Client: The target is the small ribosomal subunit protein mS41 from Mortierellaceae. The site mixes small nonpolar side chains with polar groups and charges of both signs, across helices and loops. How can a nanobody cover it without stranding those charges?

Target: MNTTTVRCLARIPTGARSLHGGVSMKPVPAPRGSIQDPATFLTKIGRNSVQLADKFKSWDHLFTATTAEMKTEMALSIKQRRWILNWREKYRQGVDLYDIPLKPPKKKTK

Starting nanobody: QVQLQESGGGLVQAGGSLRLSCAASGSISNIDGMGWYRQAPGKQREFVAISANGQNVPAGSVKGRFTISRDNAKNTVYLQMNSLEPEDTAVYYCNVHDDYNNYWGQGTQVTVSA

Computed backbone of the complex, before any changes:
Amino acid sequence: MNTTTVRCLARIPTGARSLHGGVSMKPVPAPRGSIQDPATFLTKIGRNSVQLADKFKSWDHLFTATTAEMKTEMALSIKQRRWILNWREKYRQGVDLYDIPLKPPKKKTK
Amino acid sequence: QVQLQESGGGLVQAGGSLRLSCAASGSISNIDGMGWYRQAPGKQREFVAISANGQNVPAGSVKGRFTISRDNAKNTVYLQMNSLEPEDTAVYYCNVHDDYNNYWGQGTQVTVSA
Repeated sequence: MNTTTVRCLARIPTGARSLHGGVSMKPVPAPRGSIQDPATFLTKIGRNSVQLADKFKSWDHLFTATTAEMKTEMALSIKQRRWILNWREKYRQGVDLYDIPLKPPKKKTK
Repeated sequence: QVQLQESGGGLVQAGGSLRLSCAASGSISNIDGMGWYRQAPGKQREFVAISANGQNVPAGSVKGRFTISRDNAKNTVYLQMNSLEPEDTAVYYCNVHDDYNNYWGQGTQVTVSA
């Protein structure tokens, strides 16, 4: 079911808008390019999101963690949750994170 | 093309320490992050620590025992592992990523005996 033919079924996400009940209907995308795990994902989206790397247990968890779980169990702030939710959705839609100017201006006191 | 040279693994008694090193060489112009993952037999590969975006972030399960550090001049990342437990037994993999590429070391075995 999750074979190479999944690329030919890219239209499936359109049907995933149904978010009923206690399960997420959105797919977990396959890791691609330089982004193979939650820590790398959080590095690429910037805003010090990498400090949250230990909050996500797996690639699947990064894409299945609910807003409620992020708020209560993981204690992520509103800004952190909004940022992660935004970029994980863009990643599902095929946006490659390596082309995004995500980093703030470099600090001289690293 | 990037090459990773891992070292520092081996056999150690519980409570002991090891220091892993991973040096990246080759055509590296802008490393985003360097880190460590591990995989025990029968388990999925798990995050251990990453040094990225000016931050050193250990996984919760090793926080306080493992310390990641990085020498940017040498493109080298280190993992200091203290208070080792048998549950830390795994193959440890270095991971280095830049804007477009993700590179993995061949893995180094760490075995912690009771």

Consultant: Each round mutates the current lead, the best nanobody so far. All structures and outcomes here are model predictions, and experiments might show otherwise. Numbering is sequential along each chain, not by an antibody scheme.

Client: The first round is Q55→L and D99→R. In CDR2, Q55 rests on target V50 and Q51; in CDR3, binder D99 only grazes the target.

Consultant: The pair ranks higher and becomes the current lead. L55 lies against target N48 and V50. R99 forms a salt bridge with target D99, packs on target Y98 and hydrogen-bonds through its backbone to target S34. Nonpolar packing and charge pairing could both contribute.

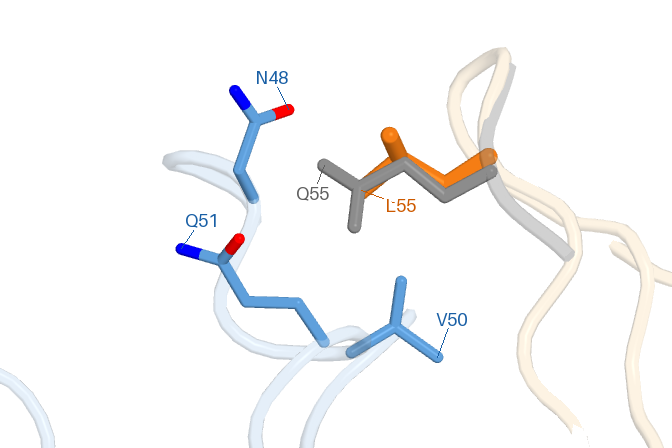
Q55→L beside target N48, V50 and Q51, with the old side chain gray, the new one orange and target residues blue. Dashes in these pictures mark polar contacts in a single prediction; only those that persist from model to model count as bonds in the text.

Client: What about Y100→I in CDR3? Its backbone hydrogen-bonds to that of target S34.

Consultant: It is predicted to be neutral and is not kept. The bond survives, as it needs no particular side chain.

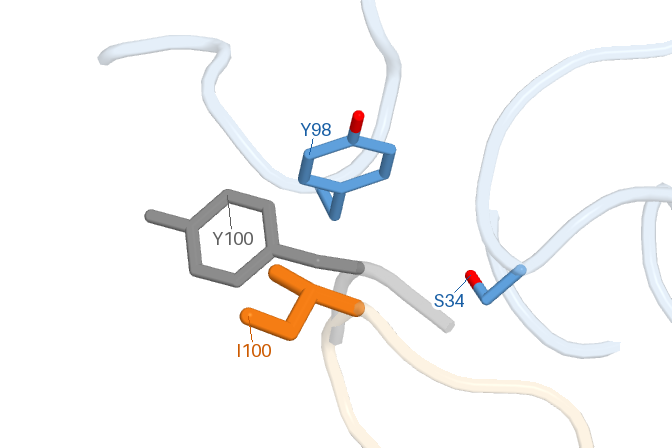
Y100→I with target S34 and Y98.

Client: And neighboring N101→G, where asparagine just brushes target S34?

Consultant: This is superior by the score and is carried forward. Glycine is equally marginal, though binder N53 now packs on target T43. The loop may settle more easily, but the contacts offer little explanation.

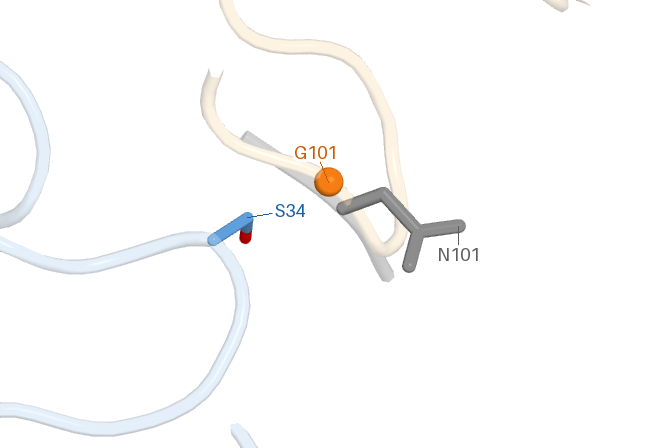
N101→G near target S34.

Client: Next come A52→Y, A59→N and R99→H. In CDR2, A52 sits on target T43 and A59 skims target D54; R99 holds its salt bridge.

Consultant: The variant ranks far lower and has no reliable predicted placement. Tyrosine may crowd the helix, and mostly uncharged histidine is a poor salt-bridge partner, but neither is isolated.

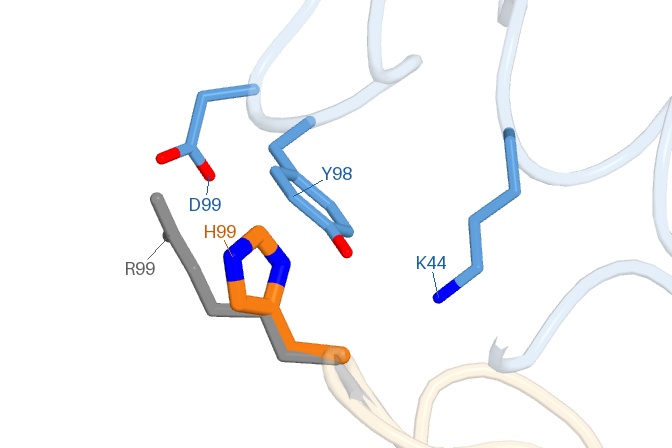
R99→H, overlaid on the earlier pose, with target K44, Y98 and D99.

Client: How about D32→Q, N53→L and H97→D? CDR1's D32 pairs with target K44, N53 touches target T43, and CDR3's H97 covers target T40 and T43.

Consultant: Together they are predicted to be strongly deleterious, and the docking is again uncertain. Removing one charge pair while putting an acid against the threonines could be costly.

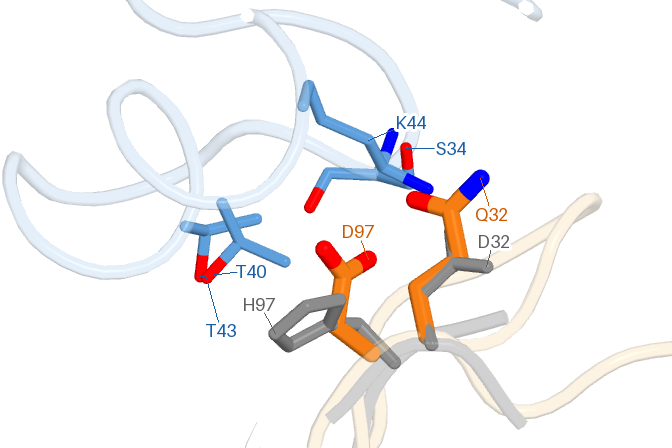
H97→D and D32→Q, overlaid on the earlier pose, with target S34, T40, T43 and K44.

Client: Then L55→R and R99→Q, changing the residues on target N48 and V50 and on target Y98 and D99?

Consultant: That is expected to be a much weaker binder. R55 hydrogen-bonds to target N48 but leaves V50, while Q99 hardly reaches the target. The new bond probably cannot repay the lost packing and salt bridge.

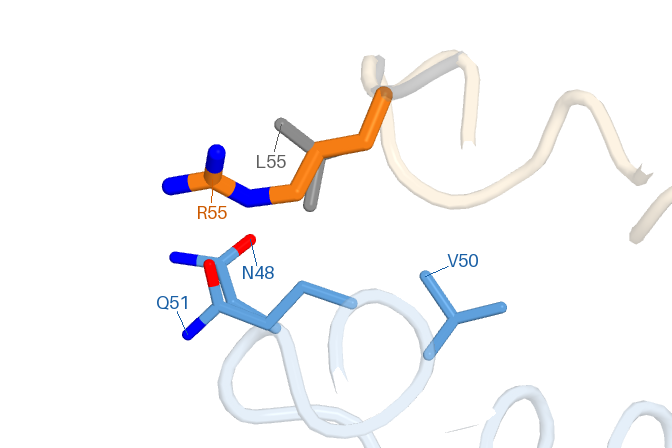
L55→R, with the old binder overlaid on the new pose, beside target N48, V50 and Q51.

Client: And L55→A with A59→V? Leucine covers target N48 and V50; alanine is at the fringe of target D54.

Consultant: The combination is inferior by the score. V59 reaches target D54, but A55 touches only target Q51, and binder V57 also loses target V50. Uncovering that valine is a plausible cost.

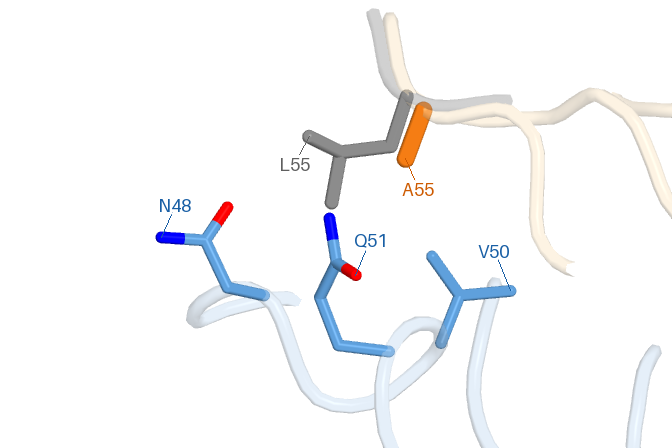
L55→A with target N48, V50 and Q51.

Client: What of I50→L and A59→G? CDR2's I50 packs on target A39 and V50, while A59 has only its faint contact with target D54.

Consultant: They rank much lower. L50 keeps target A39 but loses V50, and binder G60 loses its backbone bond to target D54. Altered branching or a looser backbone could be responsible.

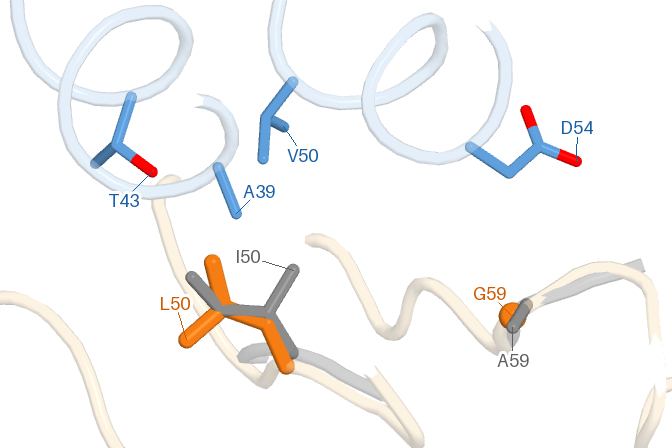
I50→L and A59→G with target A39, T43, V50 and D54.

Client: Now I28→L, at a CDR1 position with no lasting target contact.

Consultant: It ranks about level, so the current lead stays. Leucine makes no steady contact either.

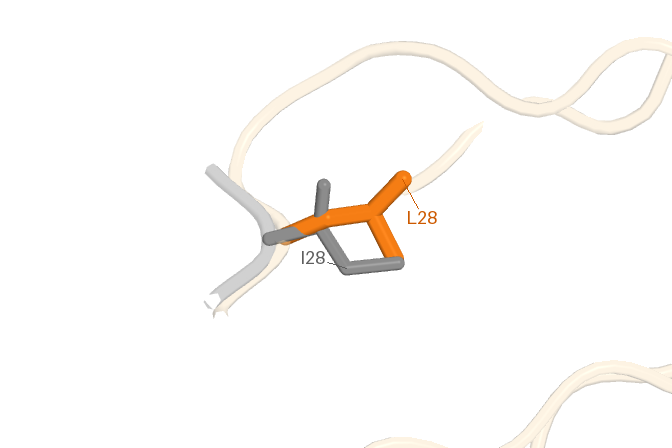
I28→L, with no target residue close enough to draw.

Client: Suppose I28→L comes with P58→V and H97→F. CDR2's P58 also lacks steady contact; H97 lies on target T40 and T43.

Consultant: This is expected to be a stronger binder, and all three enter the current lead. F97 covers the same threonines, perhaps suiting their methyl groups better. Binder D32 gains packing and a hydrogen bond with target Y98, and N53 now bonds to the target T43 backbone, although I50 loses target A39. Since I28→L alone changes little, the other two are likelier contributors, but they cannot be separated.

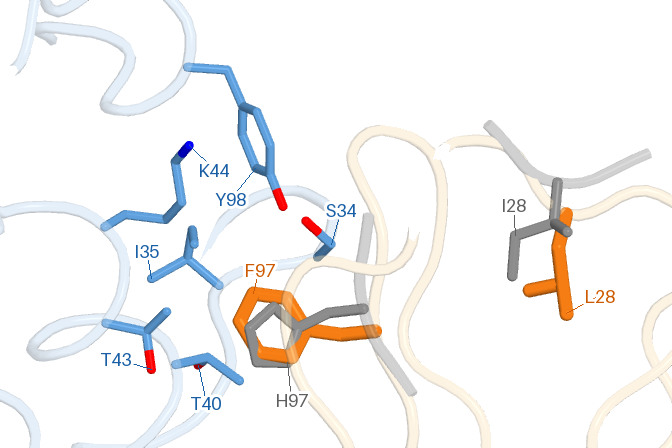
H97→F and I28→L with target S34, I35, T40, T43, K44 and Y98.

Client: Next, D32→R and L55→Y. D32 engages target K44 and Y98; L55 now spans target N48, V50 and Q51.

Consultant: The result is far inferior by the score. Y55 keeps those neighbors and hydrogen-bonds to target N48, but R32 puts a positive charge beside target K44. Repulsion in place of a salt bridge probably hurts.

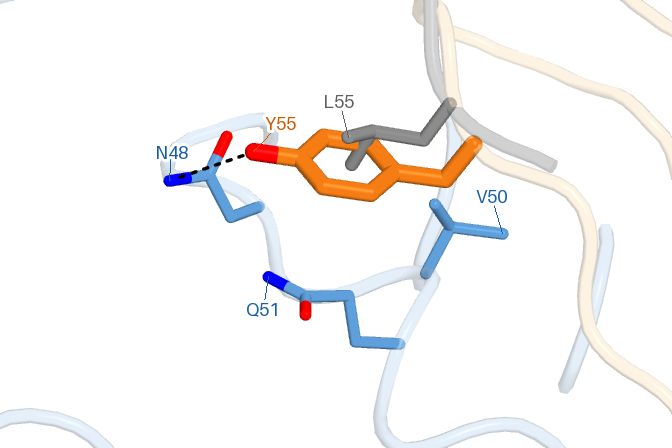
L55→Y with target N48, V50 and Q51.

Client: What about D32→M, F97→Q and R99→K, the residues facing target K44, the two threonines and target D99, respectively?

Consultant: The set is predicted to be highly deleterious. M32 packs on target T43 and K44, Q97 hydrogen-bonds to target T40, and K99 still touches target Y98. Both salt bridges vanish, though, which may outweigh the new contacts; lysine does not reproduce arginine's pairing here.

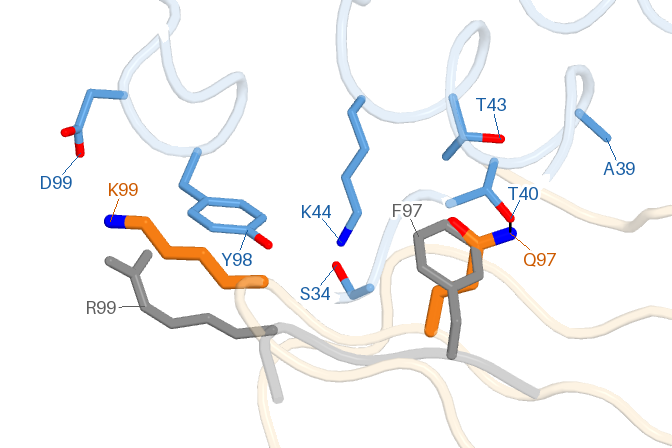
F97→Q and R99→K with target S34, A39, T40, T43, K44, Y98 and D99.

Client: And D32→Y, N53→D and D98→W? D32 pairs with target K44, N53 bonds to the target T43 backbone, and CDR3's D98 uses its backbone to bond to target S34 and Y98.

Consultant: These rank far lower. Y32 packs on target K44 and L102, while D53 and W98 scarcely engage. Binder K63 gains a salt bridge to target D54, apparently too little to replace the lost polar contacts.

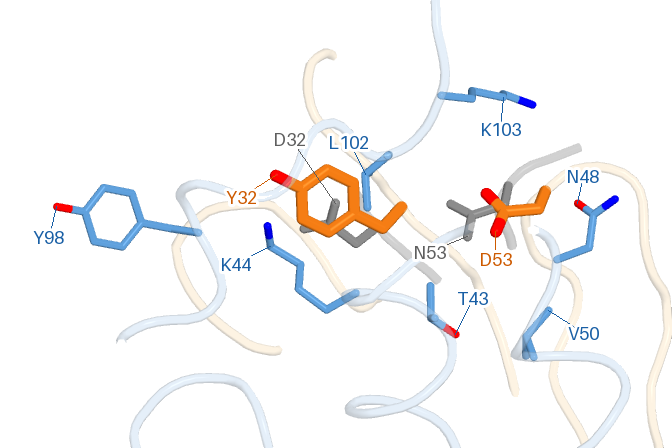
D32→Y and N53→D with target T43, K44, N48, V50, Y98, L102 and K103.

Client: Then D32→Q, N53→R and F97→R, all facing the target helix that carries T40, T43 and K44?

Consultant: A much weaker binder is expected, with no dependable pose. Losing an acid and adding two positive charges near target K44 may be to blame.

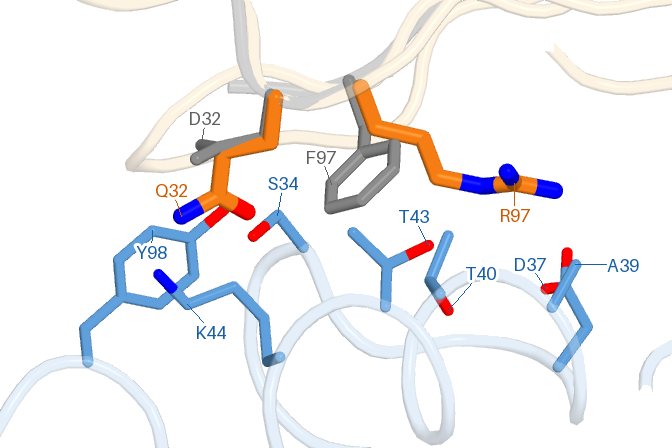
F97→R and D32→Q, overlaid on the earlier pose, with target S34, D37, A39, T40, T43, K44 and Y98.

Client: How does R99→I fare alone? Arginine pairs with target D99, packs on target Y98 and bonds to its backbone.

Consultant: It ranks lower. Isoleucine makes only glancing contacts, and binder D32 and D98 lose their bonds to target Y98 too. Arginine's reach and charge seem to support a wider network.

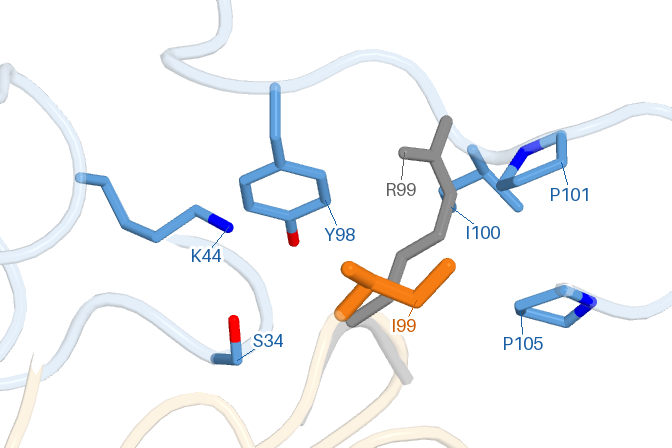
R99→I, with the old binder overlaid on the new pose, near target S34, K44, Y98, I100, P101 and P105.

Client: And L55→Y by itself, where leucine covers target N48, V50 and Q51?

Consultant: It is predicted to be deleterious. Tyrosine adds a hydrogen bond to target N48, but binder V57 loses target V50 and D32 loses target Y98, so the larger ring may shift the fit. The drop is smaller than with D32→R included, suggesting that charge reversal carries its own cost.

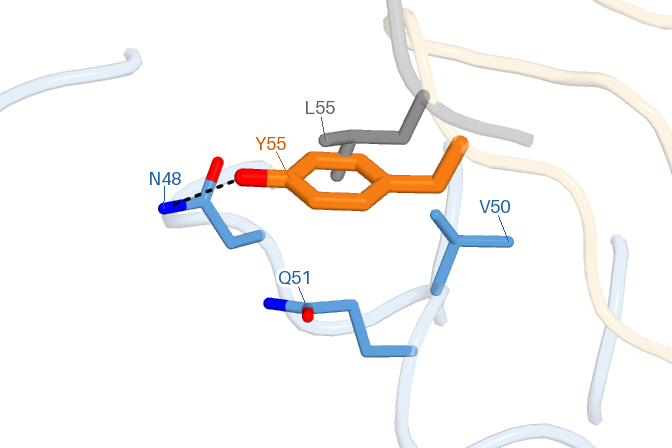
L55→Y with target N48, V50 and Q51.

Client: Which design comes out best?

Consultant: The one carrying I28→L, Q55→L, P58→V, H97→F, D99→R and N101→G. It ranks far above the start, with a confidently predicted interface.

Final nanobody: QVQLQESGGGLVQAGGSLRLSCAASGSLSNIDGMGWYRQAPGKQREFVAISANGLNVVAGSVKGRFTISRDNAKNTVYLQMNSLEPEDTAVYYCNVFDRYGNYWGQGTQVTVSA

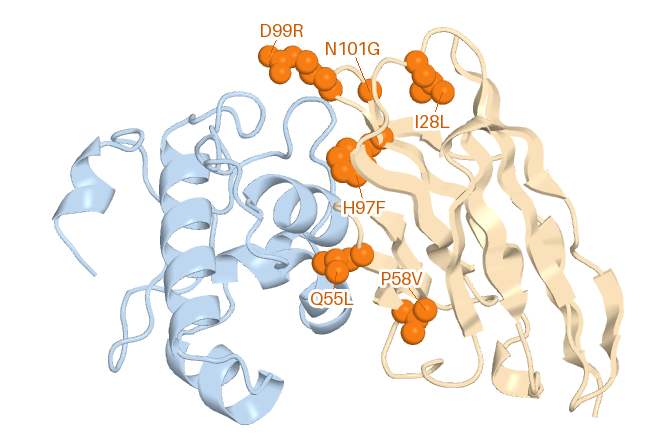
The final complex, with the target pale blue, the binder pale orange and side chains that differ from the start as orange spheres.

Client: So what does this target want?

Consultant: The predictions favor an acid at binder position 32 facing target K44, and arginine at 99 reaching target Y98 and D99, although position 32 is never changed alone. Around target V50 they favor medium-sized aliphatic side chains: I50, L55 and V57. Phenylalanine at 97 appears to suit target T40 and T43, with small A52 alongside and glycine preferred at 101.

Binder Y37 and F47 add framework contacts, while N53, G60, D98 and N102 supply hydrogen bonds involving backbone atoms. Positions 28 and 100 tolerate the swaps tried. The predictions argue against positive charge beside target K44, against bulky or charged side chains at 55, and against trading a salt bridge or the cover on target V50 for an extra hydrogen bond.